Designing a minibinder against a Sphingobacteriaceae rhodanese domain protein

The target is a rhodanese domain-containing protein from Sphingobacteriaceae, and the sequence used here may cover only one of its domains. The binding site is mostly loops, including a cysteine-rich one, with some helical surface alongside. The binder has 64 residues and forms two helices.

Target sequence: MKKIIFKTFLAALVVISASLNSVAQTSPVAIPVPGLNNPWSNSQLLEPADLAANIKAGGTKTPLILNIGAVEDIKGAQHIGAVSNAETLEKLKKTVAALPKNTEIVIYCGCCPFAKCPNIRPAFNELIKAGFTNVKLLNLPTNLKTNWISKGYPLAKE

Starting binder: DRTRRELELEIQQQFQAYFQDMQQDLQQQRGQMTPQQQQQMMQQMQQNMDDYPEMMRRIRRRRR

A model of the two together, with the target as the first chain:
């Protein structure tokens, strides 16, 4: 991979952003981005802090955590992989095939904002198609690094 | 299990898809976005660009 080409491409995006940033500063409240389709209700989202606290407490009610992306495993997560790949999506199907349909499942991707990750919709749709009724998404509005790792939340021991 | 090279390619593809989708949203909907929405979009993209090298470093360190 040619790092120079990558940096030059990203620098061009930053220059465009700087031009837009000349607009006046406004409220710190998170503003929805147009075109970001988030069909999930708040009850379907699990906050990182809540999951982390559950994991640290070691409770028997910890959901089945599925890593359906390419980033690090959260402590206790089952590694599936990037399900935008058809072979990996098949692995997801096989992994959950024998589970009760009311199993609480939490999926996460972590490369990028959860709603923009190319793995979230294929994984969610597959689980719904398979009949699961209790599927949640880990609410990672930026990525795993910012919303989990930098918060000191537990990762799987490697 | 995937090799380290395959995992790196998957991450690059996911990141590129994310940026392409964000660029498309910016181009198609800029007239519909408030200045705050545009700024938030740009800040999110910048944070992910800043996080990308460390994410790749962490992925390369996974045990195989």
């Amino acid at each position: 991979m040619k790092k120079i080409i990558f940096k030059t491409f990203l620098a061009a995006l930053v220059v465009i952003s700087a031009s837009l940033n000349s607009v006046a500063q406004t409220s710190p409240v998170a503003i929805p981005v147009p075109g970001l389709n988030n069909p999930w209700s708040n009850s379907q989202l699990l906050e990182p802090a809540d999951l982390a606290a559950n994991i640290k407490a070691g409770g028997t009610k910890t959901p089945l955590i599925l890593n359906i992306g390419a980033v690090e495993d959260i402590k206790g997560a089952q590694h599936i992989g990037a399900v935008s790949n058809a072979e990996t999506l098949e692995k997801l199907k096989k992994t959950v095939a024998a589970l009760p349909k009311n199993t609480e499942i939490v999926i996460y991707c972590g490369c990028c904002p959860f709603a923009k990750c190319p793995n979230i919709r294929p994984a969610f749709n597959e689980l719904i198609k398979a009949g699961f009724t209790n599927v949640k998404l880990l609410n990672l509005p930026t990525n795993l690094k910012t919303n989990w790792i930098s918060k000191g939340y537990p990762l799987a021991k490697e | 299990d995937r090799t380290r090279r395959e995992l790196e390619l998957e991450i690059q593809q996911q990141f590129q898809a994310y940026f392409q989708d964000m660029q498309q949203d910016l181009q198609q909907q800029r007239g519909q976005m408030t200045p705050q929405q545009q700024q938030q979009m740009m800040q999110q993209m910048q944070q992910n660009m800043d996080d990308y090298p460390e994410m790749m470093r962490r992925i390369r360190r996974r045990r195989r």

All structures and binding outcomes here are computed, and none is measured. Each candidate is made from the best design so far, called the parent, and compared with it.

The first candidate carries Q29→N and is predicted to perform on par with its parent. Q29, in binder helix 1, rests against target P34, while the shorter asparagine finds no lasting partner. The binder also shifts, and its M41 leaves target V33. These contacts appear dispensable in this design, and Q29 stays.

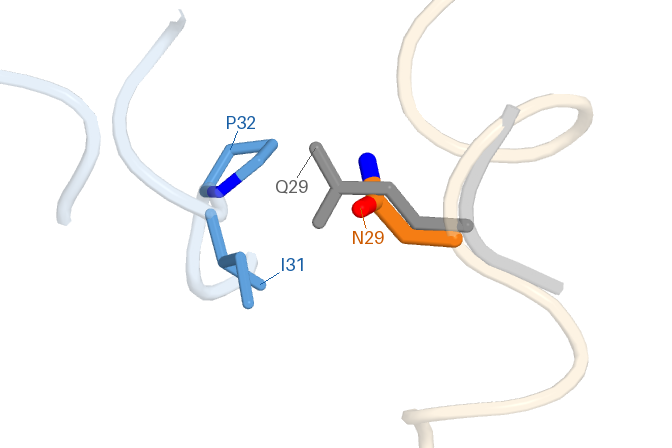
Q29→N near target I31 and P32, with the old binder overlaid on the new pose; in the close-ups the old side chain is gray, the new one orange and the target's residues blue. In every panel, a dashed line is a polar contact in that particular model; some don't hold up in repeat predictions, and the text doesn't count them.

For M41→I, the predicted effect on affinity is beneficial. In helix 2, methionine lies against target V33, and isoleucine reaches both V33 and L36. The pose moves, bringing binder D25 against target P34. A branched, less flexible side chain plausibly fits this hydrophobic loop better. This candidate becomes the parent.

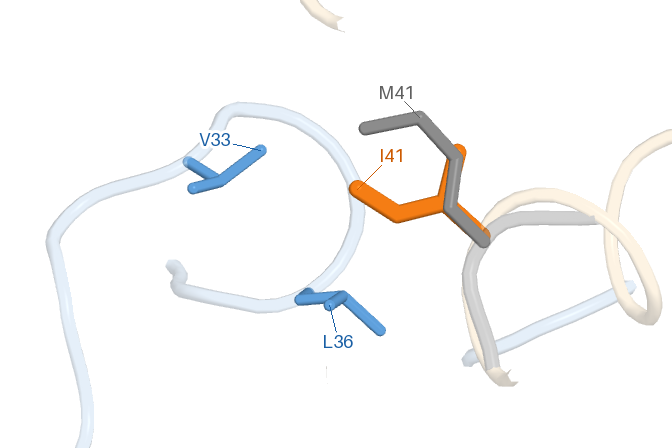
M41→I beside target V33 and L36, with the old binder overlaid on the new pose.

With F15→I, engagement with the target likely remains steady in the model. The helix 1 phenylalanine sits against target C111, whereas isoleucine only grazes C111 and C112. As the binder shifts, its M22 and D25 meet target L36, and D25 leaves P34. Position 15 apparently does not need an aromatic ring, though with nothing gained, F15 is kept.

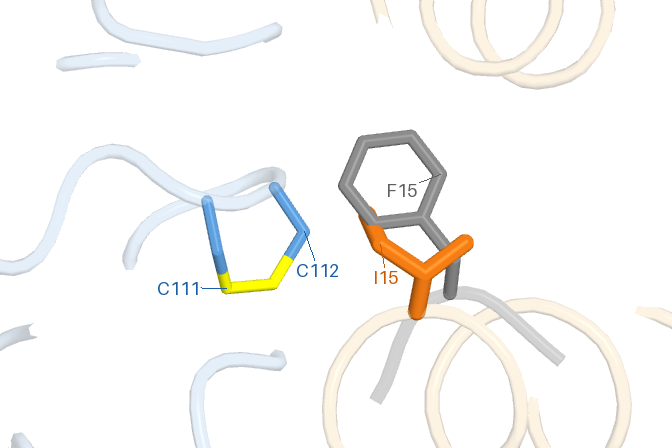
F15→I beside target C111 and C112.

The binder bearing I11→F, Y18→F and Q40→R is predicted to engage the target far more tightly than the parent does. In helix 1, I11 touches target A70, while F11 lies on V71 and C111, nonpolar side chains that suit a phenyl ring. F18 keeps the tyrosine's contacts with target C112, P113 and K116 without the hydroxyl. Position 40, in helix 2, trades target L36 for V33.

Elsewhere, binder Q14 gains a hydrogen bond to target N119, E10 meets A70 and M22 meets L36. Binder F15 loosens from C111, D25 leaves P34 and N48 loses its hydrogen bond to N143. This comparison cannot assign the gain to any one mutation, and all three go into the new parent.

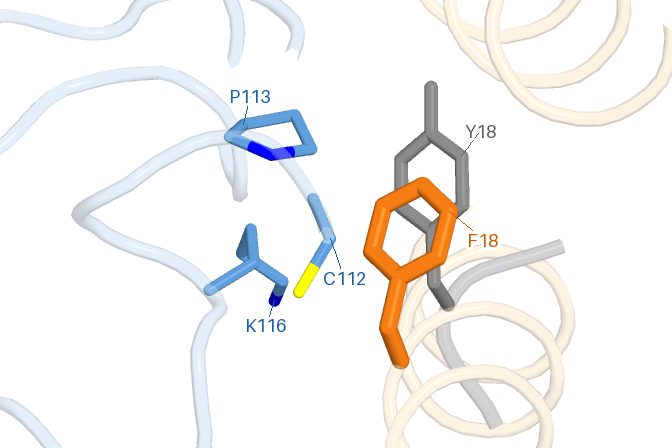
Y18→F beside target C112, P113 and K116.

Against the target, the F11→W variant is predicted to perform worse than the parent. Tryptophan keeps the contacts with target V71 and C111 and adds A70, and binder N48 regains its hydrogen bond to N143. The contacts therefore do not explain the decline. The larger ring may fit less comfortably between these loops, and F11 stays.

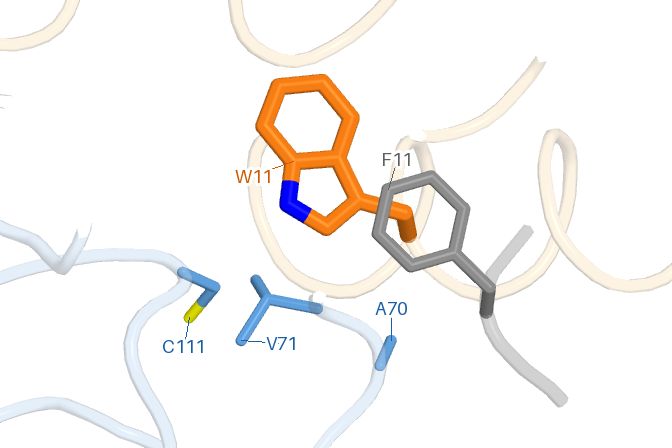
F11→W beside target A70, V71 and C111.

For N48→S, the computed effect on affinity is strongly detrimental. N48, in helix 2, hydrogen-bonds to the backbone of target T142, but serine only brushes P113 and T142. The pose shifts, and binder M22, M33 and Q37 lose their contacts with target L36, P34 and the P32 backbone, respectively. Serine is probably too short to make the bond that holds the helix in place. The parent keeps N48.

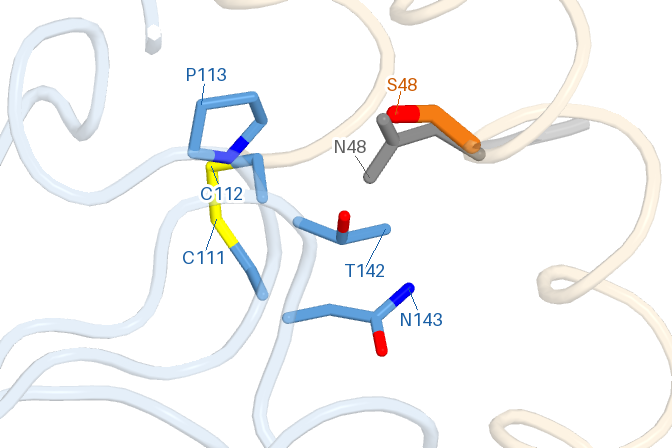
N48→S among target C111, C112, P113, T142 and N143.

The I59→P variant's predicted engagement with the target likely fades. I59, late in helix 2, has only a glancing contact with target A70, and proline has no stable one. Binder N48 swaps its bond to the T142 backbone for one to N143. Proline lacks the backbone NH that a helix relies on, so the cost may come from distorting the binder. The mutation is dropped.

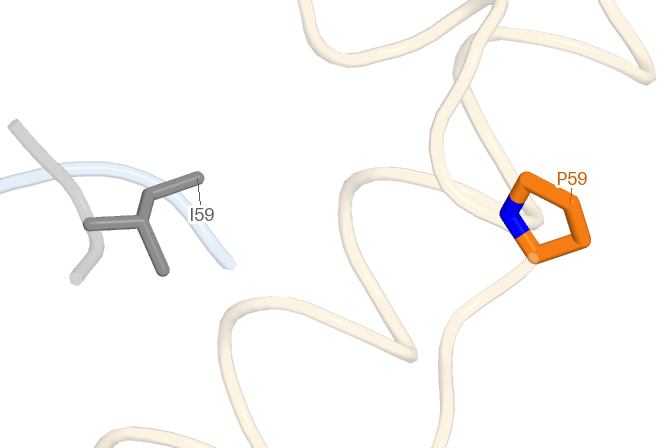
I59→P, with the old binder overlaid on the new pose and no target residue close enough to draw.

The binder bearing Q36→F, D51→N and R62→E is expected to engage the target less tightly than the parent does. In helix 2, Q36 skims target I31, and phenylalanine finds no regular partner. N51 keeps the aspartate's hydrogen bonds to target N143 and T146 but, being neutral, cannot keep its salt bridge to K145. In the binder's tail, R62 lies against target E72, and glutamate puts a negative charge close to both E72 and D73.

Binder E54 picks up a salt bridge to K145 and N48 a hydrogen bond to N143, while R40 leaves V33. The lost charge pair and the new repulsion are both plausible causes, but they are not tested separately. None of the three mutations is kept.

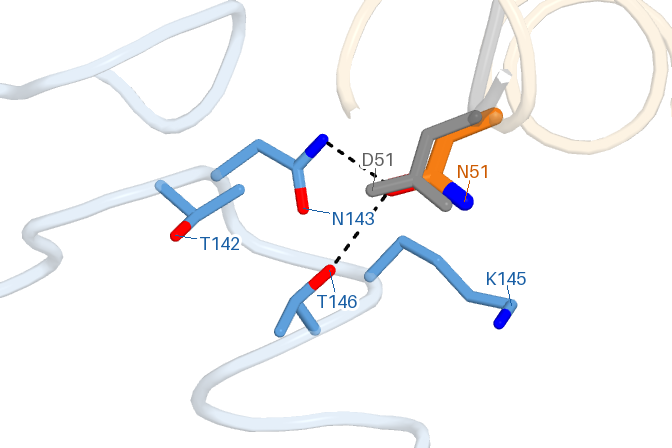
D51→N beside target T142, N143, K145 and T146.

Against the target, the Q47→R variant performs on par with the parent in the prediction. Q47, in helix 2, leans on target T142, which arginine hardly reaches. That contact seems to contribute little, and the added charge forms no salt bridge. Q47 remains.

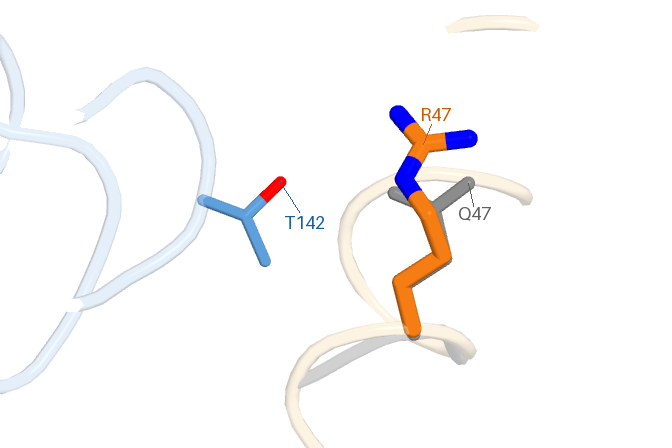
Q47→R beside target T142, with the old binder overlaid on the new pose.

For R40→Q, no effect on affinity is expected. This restores the starting residue, and both side chains lie against target V33. Binder Q14 also gains contact with C111, and R62 a hydrogen bond to the A70 backbone. Since arginine can be removed without predicted cost, the earlier gain from three mutations probably comes from I11→F, Y18→F or both. The parent retains R40.

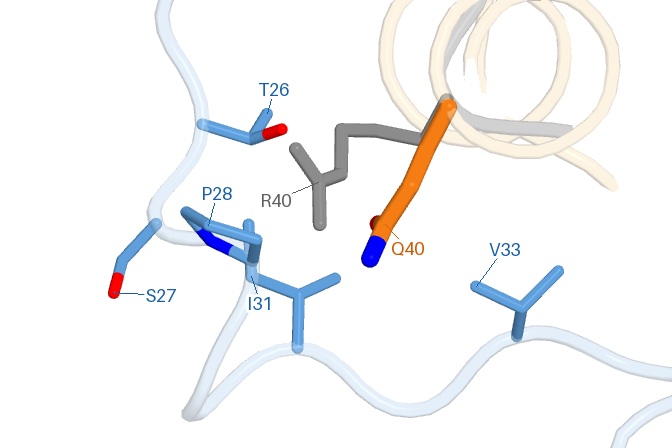
R40→Q near target T26, S27, P28, I31 and V33, with the old binder overlaid on the new pose.

With Q44→W, engagement with the target likely weakens in the model. Q44, in helix 2, touches target L36 and P113 and hydrogen-bonds to T142. Tryptophan lies on P113 and T142 and bonds to the P141 backbone instead. The binder shifts, its Q37 loses a hydrogen bond to the P32 backbone, R40 leaves V33, and N48 exchanges the T142 backbone for N143. The bulky ring seems to gain its contacts at its neighbours' expense, and Q44 stays.

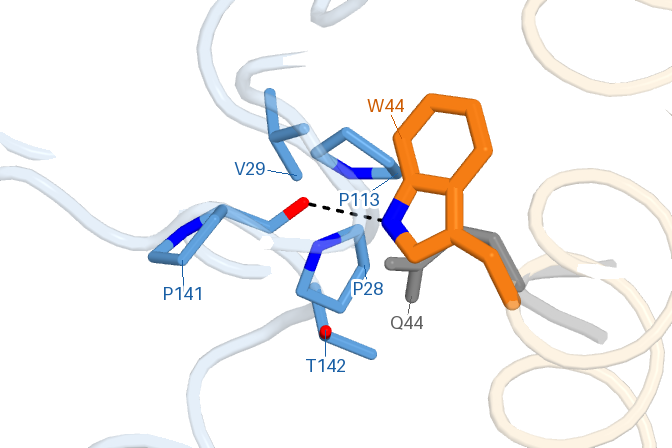
Q44→W among target P28, V29, P113, P141 and T142, with the old binder overlaid on the new pose.

The binder bearing N48→A is predicted to engage the target much less tightly than the parent does. Alanine cannot make the side-chain hydrogen bond to the target's T142 backbone and has only faint contact with N143. Binder Q44, a helical turn away, also loses its hold on L36, P113 and T142. Together with the serine result, this suggests that position 48 needs both the reach and the polar amide of asparagine, which is retained.

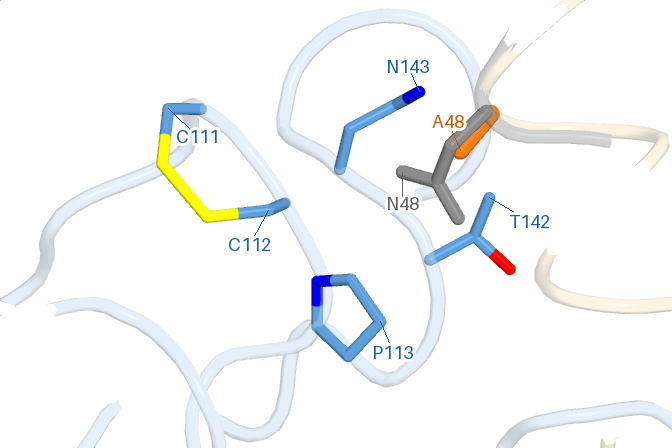
N48→A among target C111, C112, P113, T142 and N143.

Against the target, the Q20→R variant is computed to perform as well as the parent. Neither side chain at this helix 1 position makes sustained contact with the target, which probably explains why the extra charge is tolerated. The parent is unchanged.

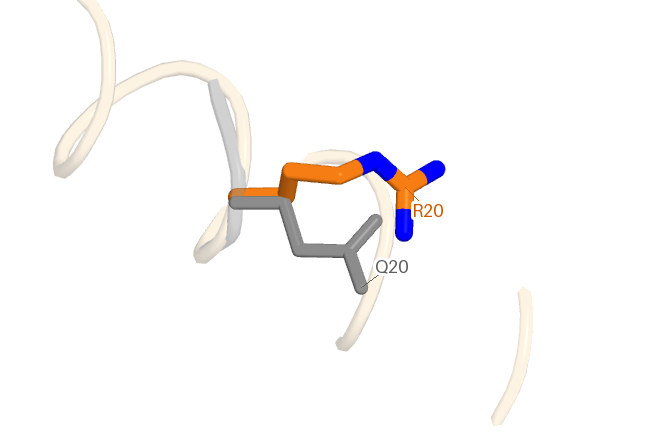
Q20→R, with the old binder overlaid on the new pose and no target residue close enough to draw.

For F15→D, the predicted effect on affinity is severely detrimental. In the parent, F15 only brushes target C111. With aspartate, the complex cannot be modelled reliably, so there are no new contacts to interpret. Because isoleucine was tolerated here in an earlier parent, hydrophobic character seems to be what matters, perhaps for packing the binder's own helices. F15 is kept.

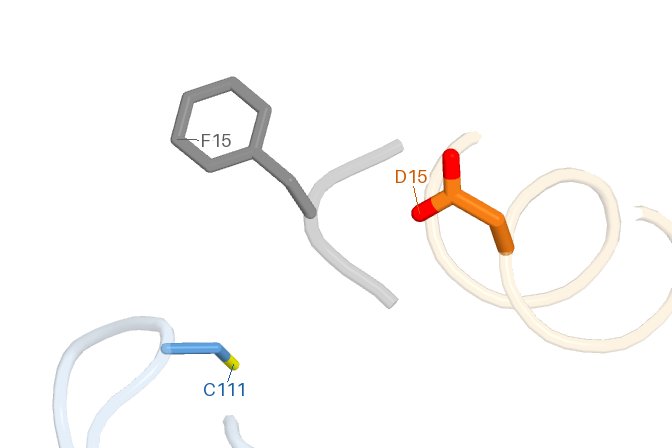
F15→D near target C111, with the variant overlaid on the parent's pose.

The Q14→D variant's engagement with the target likely intensifies, according to the prediction. Q14, in helix 1, touches target P118 and hydrogen-bonds to N119. Aspartate keeps both interactions and adds contact with C111. Binder A17 settles against P118, while E10 leaves A70 and D51 packs less closely on N143. The shorter side chain may let the helix sit closer, and its carboxylate is a good hydrogen-bond acceptor for the N119 amide. This candidate becomes the parent.

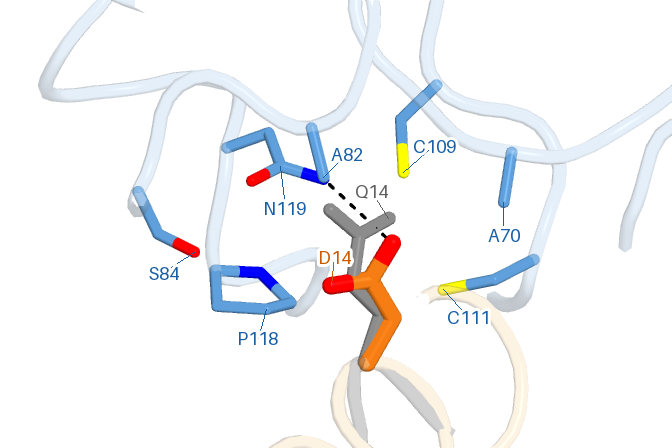
Q14→D among target A70, A82, S84, C109, C111, P118 and N119, with the old binder overlaid on the new pose.

The binder bearing Q37→E is expected to engage the target as tightly as the parent does. Q37, early in helix 2, rests on target I31 and V33, and the similarly shaped glutamate keeps only V33. Neither the lost contact nor the added charge appears to matter much, and Q37 stays.

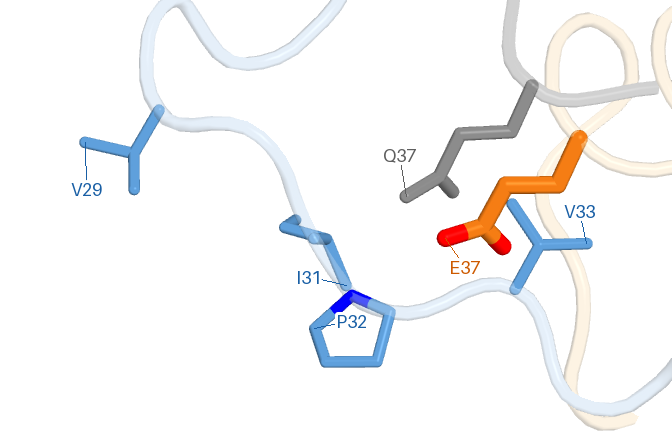
Q37→E near target V29, I31, P32 and V33.

Against the target, the F19→W variant is predicted to match the parent. Neither ring at this helix 1 position holds a contact with the target, so the added bulk seems to offer the interface nothing. F19 remains.

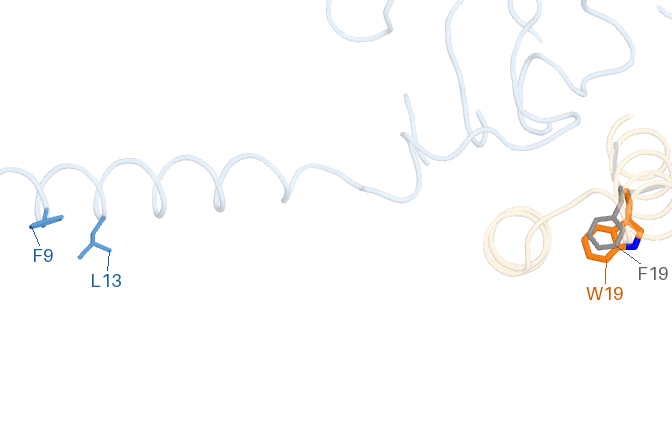
F19→W with target F9 and L13.

For F18→M, no effect on affinity is expected. Methionine covers the same target residues, C112, P113 and K116, while binder D25 gains contact with G35 and I41 with L36. Tyrosine, phenylalanine and methionine all reach this patch, which suggests that it accepts a sizeable, largely nonpolar side chain with or without a ring. The parent keeps F18.

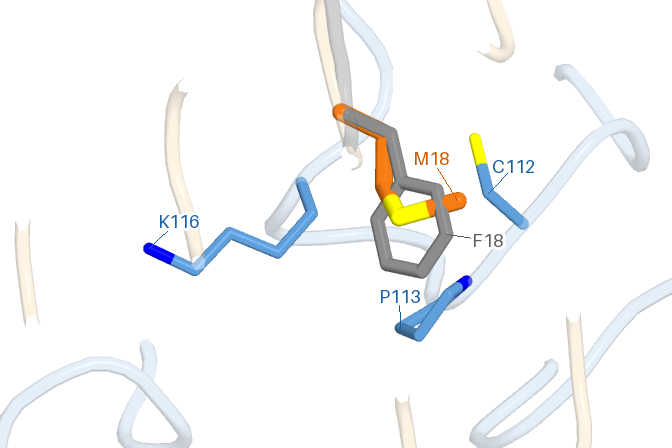
F18→M beside target C112, P113 and K116.

With D25→E, predicted engagement with the target likely holds steady. D25, in helix 1, forms a salt bridge with target K116, whereas the longer glutamate lies against G35 instead. The bridge seems expendable, possibly because binder D21 also pairs with K116 in the parent. The mutation is not adopted.

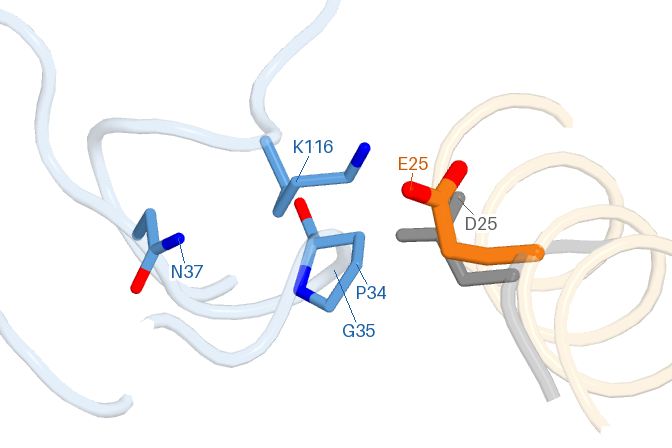
D25→E near target P34, G35, N37 and K116.

The best design overall is the Q14→D candidate, which differs from the start by I11→F, Q14→D, Y18→F, Q40→R and M41→I. It is predicted to bind far better than the starting binder, and its interface is modelled with confidence.

Final binder: DRTRRELELEFQQDFQAFFQDMQQDLQQQRGQMTPQQQQRIMQQMQQNMDDYPEMMRRIRRRRR

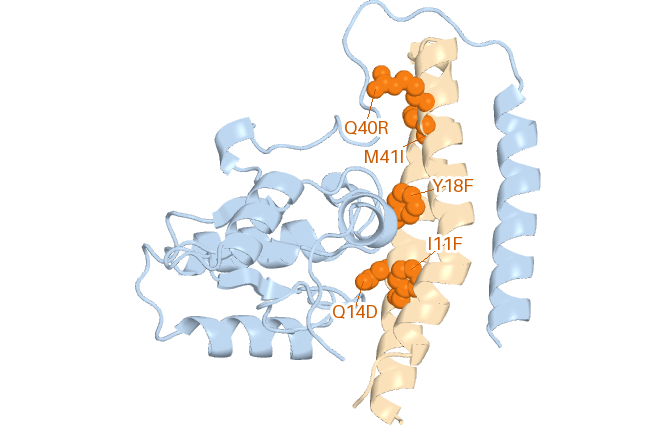
The whole final complex, with the target in pale blue, the binder in pale orange and the side chains that differ from the start as orange spheres.

On helix 1, the predictions favor nonpolar side chains around the target's cysteine-rich loop, with a polar contact beside them. That means phenylalanine rather than tryptophan at binder position 11, against target V71 and C111, and phenylalanine or methionine at 18, over C112, P113 and K116. Position 15 does best kept hydrophobic, and aspartate suits position 14, next to target P118 and N119.

On helix 2, they favor isoleucine at 41, against the target loop bearing V33, glutamine over tryptophan at 44, and above all asparagine at 48, bonded to the T142 backbone. The final model also pairs binder D21 and D25 with target K116, D51 with K145, and R58 with E72, although the evidence for each pair is weaker, and the D25 bridge can be lost without predicted cost. Binder positions 19, 20, 25, 29, 37, 40 and 47 tolerate the substitutions tried. The predictions argue against small residues at 48, aspartate at 15 and proline at 59 and, more tentatively, against neutralizing D51 or placing an acidic residue near target E72 and D73.